Side-chain replacements in a minibinder against a Rhizobium nucleotidyltransferase domain-containing protein

The binder covers a mixed surface on this protein: helices bearing hydrophobic and polar side chains, neighbouring loops, and acidic residues on the strands. All structures and outcomes here are computed, so a change in binding is a prediction and never a measurement.

Target sequence: MRVATSEIPAGARAVLAIAKEVFGGHLQAVYLHGSAIAGGLRPQSDVDVLAIIDLPMTDSMRKCLLARLLEVSGRHPVLPGAPRCIELMVFLKDRLAAPVFPVCGEFIYGEWLRDSFEAGGLPVPHCDPDITLVLAQARQQALTLLGPAPGDLLAEVPAGDRTRSAGGAAGLACQSAWR

Starting binder, with three helices: MVTKEQKEEIVLQKWLKRYDELKKEDPNLTVNEFLWIALNSFLDKYGLTVESLSFEDAEVFRNAMKEFRKIIYSQ

Modelled complex:
């Protein structure tokens, strides 16, 4: 289904344009996901974008992409009239087709990291537990901004192949609100 | 009825308290290790997988994880 341009958040359009400039022909797909797809953007909701590339990022690409995102992303906390905060996760295509869990992002941008970036930090590959949730949700309900449908690139999370739990930590229950 | 936002706040507050308790017992505990345990404990307790979570429940966990990180990393 075609989505009207006015339904795509300005931040998502900006990220798409930036990704095209930085990655060129290596850019395989861009997806909008999260609250924008659920129809429930709250005033503080991020614009959540996934990008899929077929070649590992160089440090030059990382610096360029980071500088562009710092310019377009709204700061936290979001003020009336200000741009929304952007979350961008970039993944290597080959890692997604037959993923080894935990899945690592090639580049992750979020406003909770801005101070680190402004102090000279550079996004490098790392793995977060929420990546598994992001990929599963995007496979089901992401909006394609560029490239093939999410089901063509994003593998299902296997029922028996959960991410490894950390040794030594006690279990945690977060359950009462669901009952 | 509990709203999505209320679930997020309940999860967040329980996680902040539990993380603080576990960090005292194991000062080397990382945020990622904690969040993996928290997610897997919930999935195991209710017989769920990441794929079987409703979109709303998965979003609750994603939002709680983002806010958890914002709080912990600002310290």

Each trial alters the parent sequence, meaning the best binder so far. Replacements are always in the binder.

1. Should the Phe61 to Tyr variant be considered a predicted downgrade from the parent sequence? No, it is essentially a lateral move. Phe61, in helix 3, rests against target Trp178, whereas tyrosine only grazes target Leu133. Binder Ser41 picks up contact with Trp178, perhaps compensating. The parent stays.

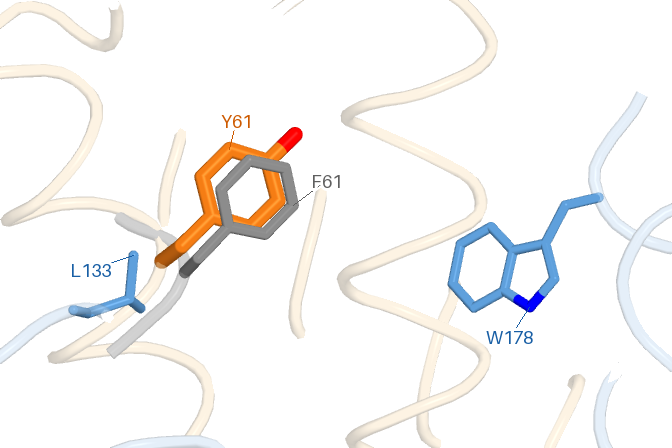
Phe61 to Tyr near target Leu133 and Trp178, with the old side chain gray, the new one orange and target residues blue. The close-ups each come from a single predicted structure, whose polar contacts are dashed; some don't hold up in repeat predictions, and the text doesn't count them.

2. Would Phe61 to Ile with Lys66 to Met tighten or loosen the modelled grip? Loosen it. In helix 3, Ile61 trades target Trp178 for Leu133, and the pose shifts. Lys66 forms salt bridges with target Asp46, Asp48 and Glu87, while neutral methionine merely lies against Glu87 and Trp112. The lost charge pairing is a likely cost, though neither replacement is isolated.

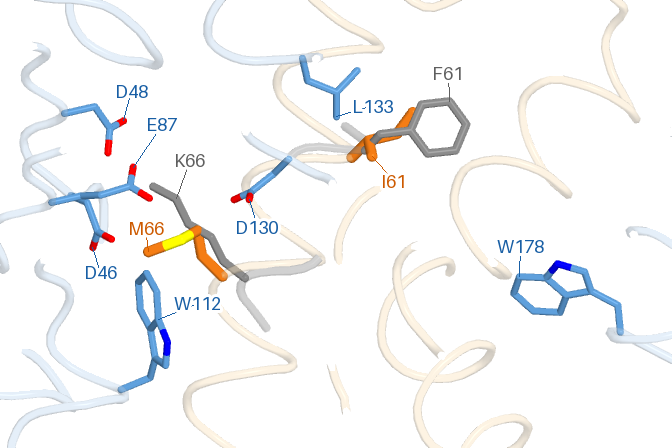
Phe61 to Ile and Lys66 to Met, with target Asp46, Asp48, Glu87, Leu133 and Trp178.

3. Does Lys45 to Trp with Lys66 to Arg enhance predicted binding? No, it is about unaltered. Position 45, in helix 2, goes from brushing target Gln175 to having no steady contact. Arg66 keeps the bridges to target Asp46, Asp48 and Glu87, suggesting that either positive side chain serves. The parent is retained.

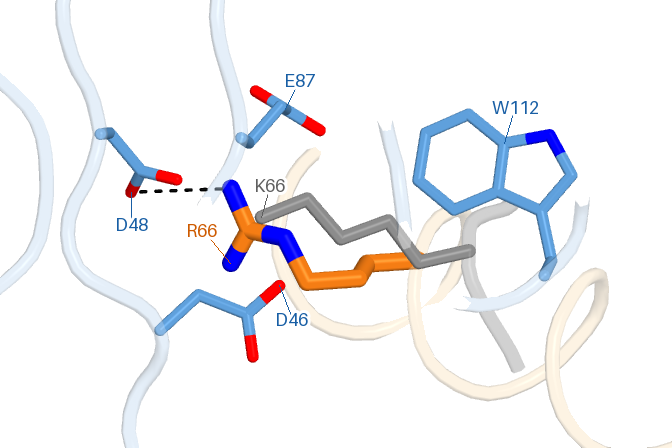
Lys66 to Arg beside target Asp46, Asp48 and Glu87.

4. Should Lys4 to Asp with Ala58 to Phe count as a predicted downgrade? No, an upgrade. In helix 1, Lys4 sits near the like charge of target Arg42, and aspartate removes that pairing without making a steady contact. In helix 3, Ala58 touches only target Gln137, while phenylalanine also covers Leu133 and Val134. Less repulsion and more buried hydrophobic surface could both help. This variant becomes the parent sequence.

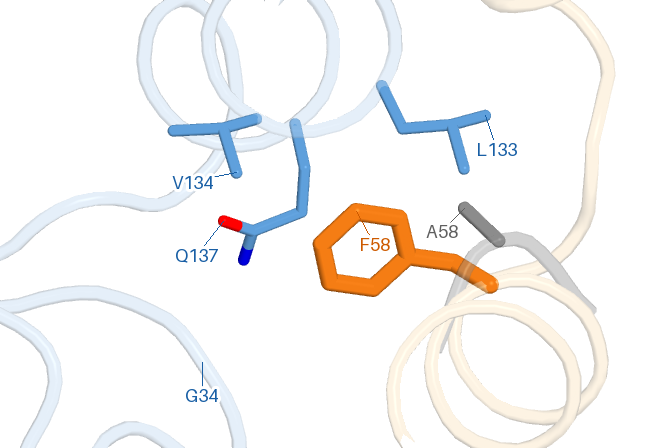
Ala58 to Phe with target Leu133, Val134 and Gln137.

5. Would Glu5 to Asp with Phe55 to Ala tighten or loosen the computed hold? Loosen it. Asp5, in helix 1, preserves the salt bridge to target Arg42. Phe55, early in helix 3, leans on target Gln137, but alanine scarcely reaches Ala38 and Gln141. Losing the ring plausibly matters, although the shorter acid may contribute.

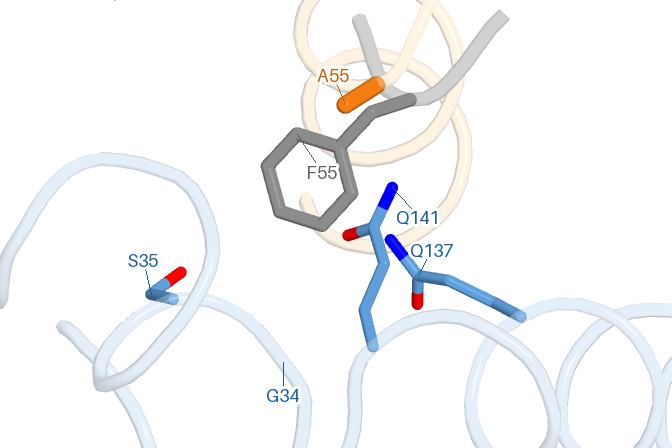
Phe55 to Ala near target Gly34, Gln137 and Gln141.

6. Does Glu59 to Asn with Lys70 to Glu enhance predicted binding? No, it reduces it greatly, and no reliable pose emerges. In the parent's helix 3, Glu59 hydrogen-bonds to the backbone and side chain of target Ser35, while Lys70 pairs with target Asp46 and hydrogen-bonds to His76. Asparagine may fall short of Ser35, and glutamate may repel Asp46.

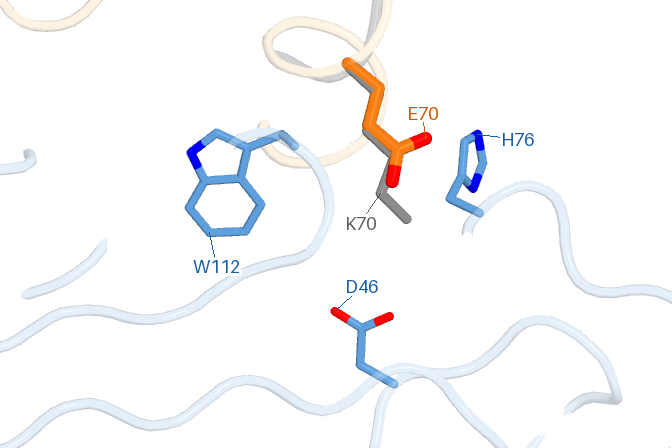
Lys70 to Glu, laid onto the parent's pose, with target Asp46, His76 and Trp112.

7. Is Glu5 to His with Leu35 to Val expected to be a downgrade? Yes, a downgrade. Histidine gives up the salt bridge to target Arg42 and makes only glancing contact. Valine, in helix 2, meets target Pro129 as leucine does. The pose shifts and binder Glu51 loses its hydrogen bond to the backbone of target Val157; either replacement could be responsible.

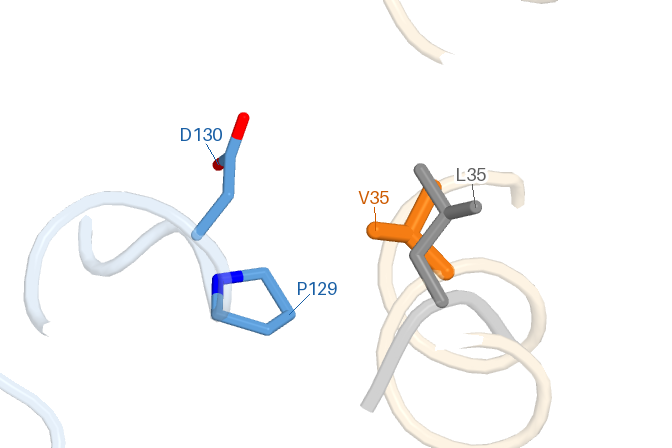
Leu35 to Val beside target Pro129 and Asp130.

8. Would Phe55 to Tyr tighten or loosen the modelled grip? Loosen it. The ring leaves target Gln137 for Ala38, and its new hydroxyl finds no hydrogen-bond partner on the target. Since this replacement comes alone, the site appears to prefer a ring without the polar tip.

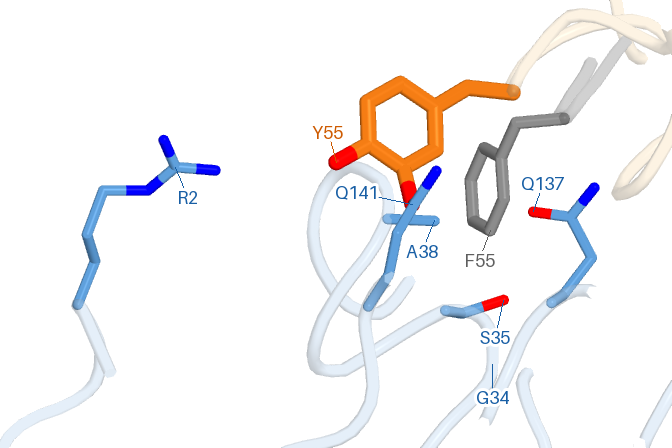
Phe55 to Tyr among target Ala38, Gln137 and Gln141.

9. Does Arg62 to Lys with Asn63 to Asp enhance computed binding? No, it falls sharply, leaving no trustworthy pose. Arg62, midway along helix 3, bridges to target Glu87 and Asp130 and lies against Leu133 and Val134; Asn63 just skims target Arg42. Lysine may not span those acids as arginine's broad head does, and Asp63 adds negative charge nearby. Their shares cannot be separated.

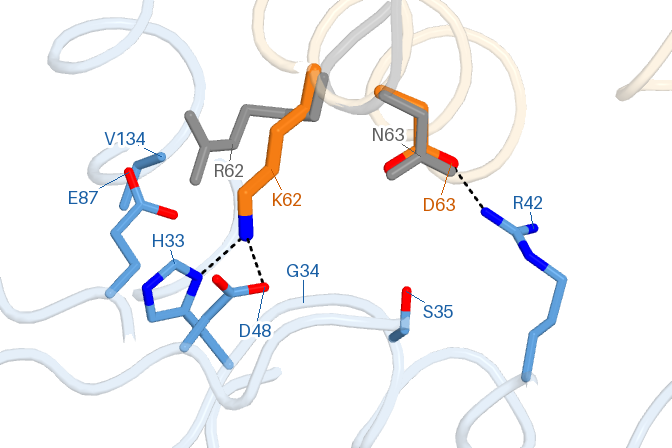
Arg62 to Lys and Asn63 to Asp, with target Arg42, Asp48, Glu87 and Val134.

10. Should Asn32 to Asp with Val60 to Ile be considered a predicted downgrade? Yes, it should. Asn32, in helix 2, hydrogen-bonds to target Asp128 and the backbone of Cys127. Aspartate bonds to target His126 instead and puts a like charge beside Asp128. That probably outweighs the new contact between Ile60, in helix 3, and target Trp178.

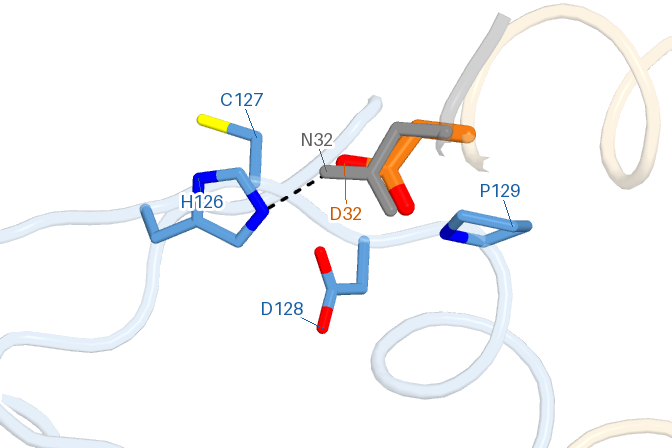
Asn32 to Asp near target His126, Cys127 and Asp128.

11. Would Lys70 to Tyr tighten or loosen the predicted hold? Tighten it. Tyrosine surrenders the salt bridge to target Asp46 and the hydrogen bond to His76, but settles against His76, Glu111 and Trp112. A broad ring seems to suit this partly aromatic patch better than a flexible charge. This variant is the new parent sequence.

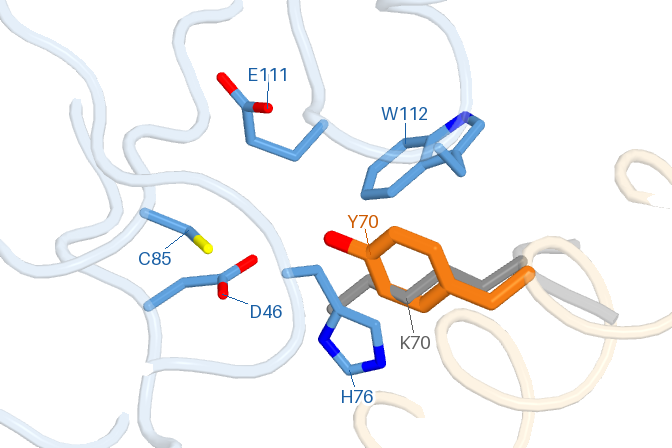
Lys70 to Tyr with target Asp46, His76, Glu111 and Trp112.

12. Does Glu5 to Asp with Leu43 to Asn enhance modelled binding? No, it reduces it. Asp5 keeps its bridge to target Arg42 but nestles against it less. Position 43, in helix 2, has no steady target contact either way. Binder Val50, in the following loop, loses target Thr132 and Leu133, so the effect may be indirect; the contacts leave the cause unclear.

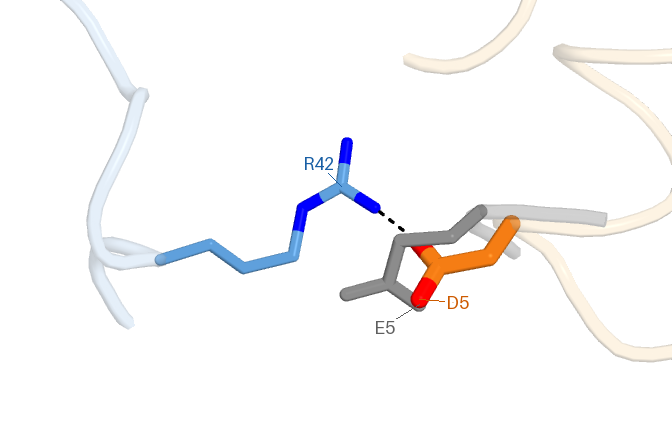
Glu5 to Asp beside target Arg42.

13. Is Leu39 to Met with Lys66 to Tyr a predicted downgrade? Yes, a large one, without a dependable pose. In the parent, Leu39 in helix 2 touches target Leu133, and Lys66 engages target Asp46, Asp48 and Glu87. A bulky neutral ring cannot form those salt bridges, which fits the earlier results at 66, although Met39 may also hurt.

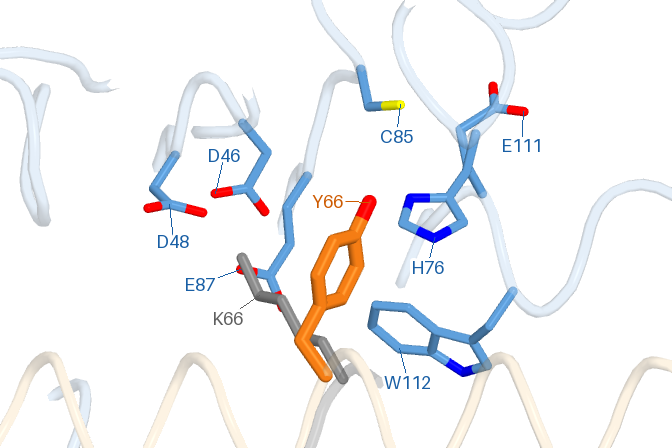
Lys66 to Tyr near target Asp46, Asp48, Glu87 and Trp112.

14. Would Glu67 to Gln with Arg69 to Gln tighten or loosen the computed grip? Loosen it greatly. Late in helix 3, Gln67 loses glutamate's hydrogen bond to target His76. Gln69 still touches target Trp112 but lacks arginine's bridge to Asp130. Charge appears valuable here, though the pair does not show which matters more.

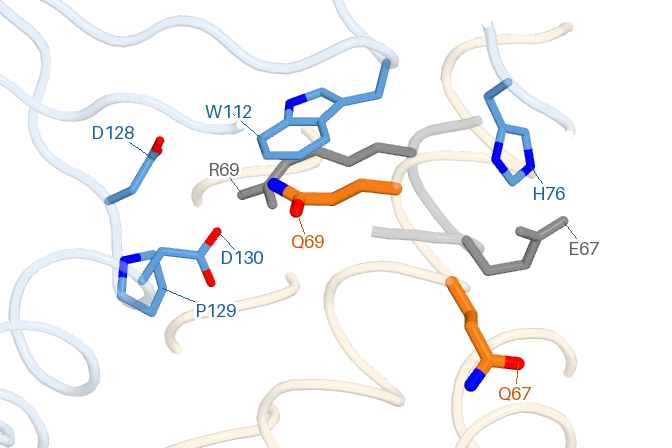
Glu67 to Gln and Arg69 to Gln, with target His76, Trp112 and Asp130.

15. Does Phe58 to Leu with Met65 to Phe enhance predicted binding? No, it is essentially unchanged. Leu58 keeps target Leu133 and Gln137 and exchanges Val134 for Ala136. Phe65, in helix 3, adds target Pro129 to methionine's contacts with Asp130 and Leu133. The pose shifts, with gains and losses elsewhere that may cancel. The parent stays.

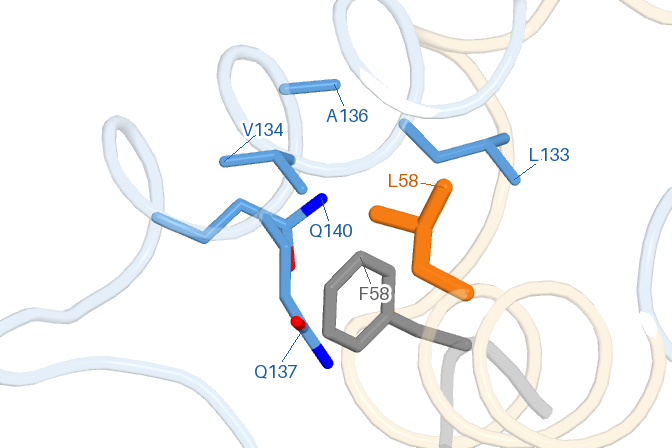
Phe58 to Leu among target Leu133, Val134, Ala136 and Gln137.

16. Should Phe58 to Ile with Met65 to Asn be considered a predicted downgrade? No, an upgrade. Ile58 fits against target Leu133, Ala136 and Gln137, while Asn65 leaves Leu133 and hydrogen-bonds to target Asp130. The pose shifts, and the backbone of binder Leu53 gains a hydrogen bond to target Gln140. The benefit may come from this reseating as much as from either side chain. This becomes the parent sequence.

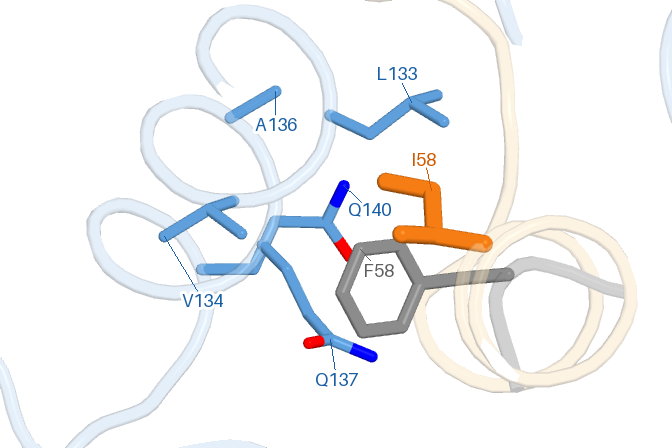
Phe58 to Ile among target Leu133, Val134, Ala136 and Gln137.

17. Would Ile58 to Leu with Asn65 to Met tighten or loosen the modelled hold? Neither, likely. Leucine touches the same target residues as isoleucine. Met65 swaps the hydrogen bond to target Asp130 for contact with Pro129 and Leu133, and binder Arg62 loses its bridge to Asp130. Asparagine's hydrogen bond therefore looks dispensable. The parent is kept.

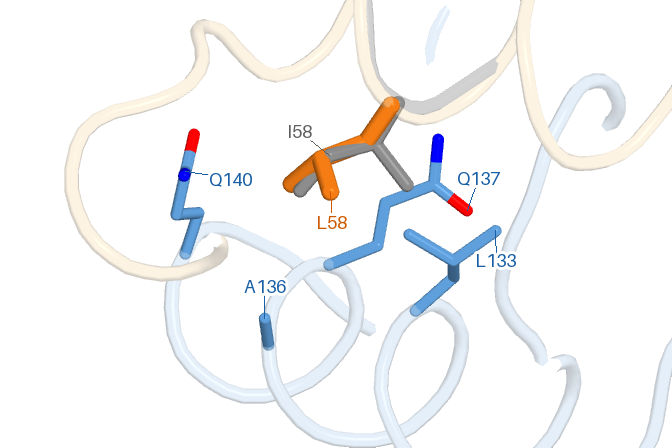
Ile58 to Leu with target Leu133, Ala136 and Gln137.

18. Does Arg62 to Glu enhance predicted binding? No, it reduces it. Glutamate stays against target Leu133 and Val134 and hydrogen-bonds to the latter's backbone, but forfeits the bridges to Glu87 and Asp130. The reversed charge probably explains the loss. The drop is milder than in trial 9, which cautions against blaming that result on lysine alone.

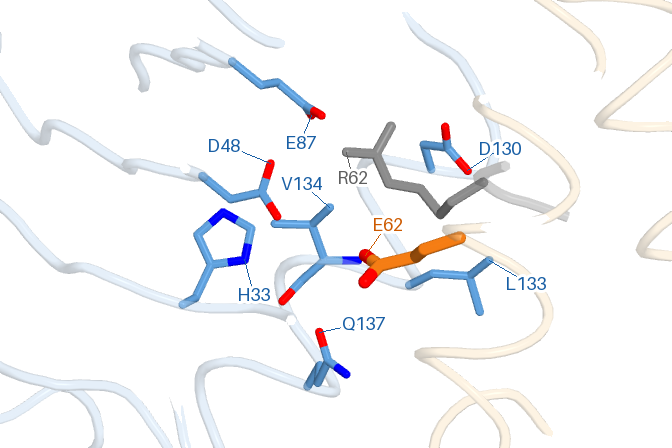
Arg62 to Glu with target Glu87, Asp130, Leu133 and Val134.

The best design comes from trial 16 and is predicted to bind far better than the start. It carries Lys4 to Asp, Ala58 to Ile, Met65 to Asn and Lys70 to Tyr.

Final binder: MVTDEQKEEIVLQKWLKRYDELKKEDPNLTVNEFLWIALNSFLDKYGLTVESLSFEDIEVFRNANKEFRYIIYSQ

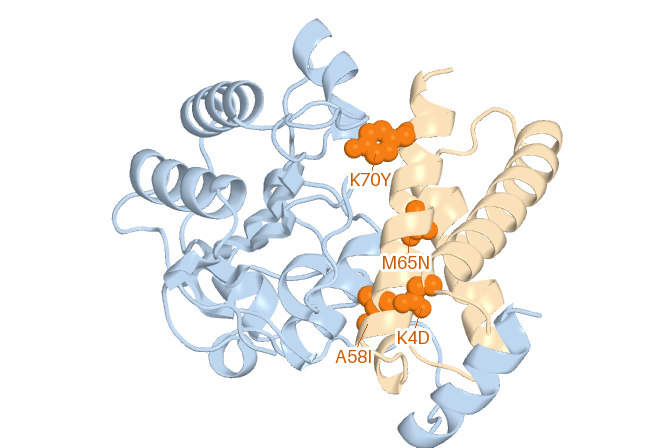
The final complex, with the target pale blue, the binder pale orange and side chains differing from the start as orange spheres.

The predictions favor a binder whose third helix presents positive charge to the target's acids: arginine at 62 for Glu87 and Asp130, lysine or arginine at 66 for Asp46, Asp48 and Glu87, and probably arginine at 69 near Asp128 and Asp130. They also favor phenylalanine at binder position 55, isoleucine or leucine at 58 against target Leu133, Ala136 and Gln137, and tyrosine at 70 against target His76 and Trp112. Binder position 65 accepts either polar or hydrophobic side chains.

Less certainly, since the evidence comes from paired replacements, they favor keeping binder Glu5 by target Arg42, binder Glu59 by target Ser35, and binder Asn32 and Glu67. They argue against acids facing the target's acidic patches, neutral side chains at binder position 66, and shrinking or hydroxylating binder Phe55.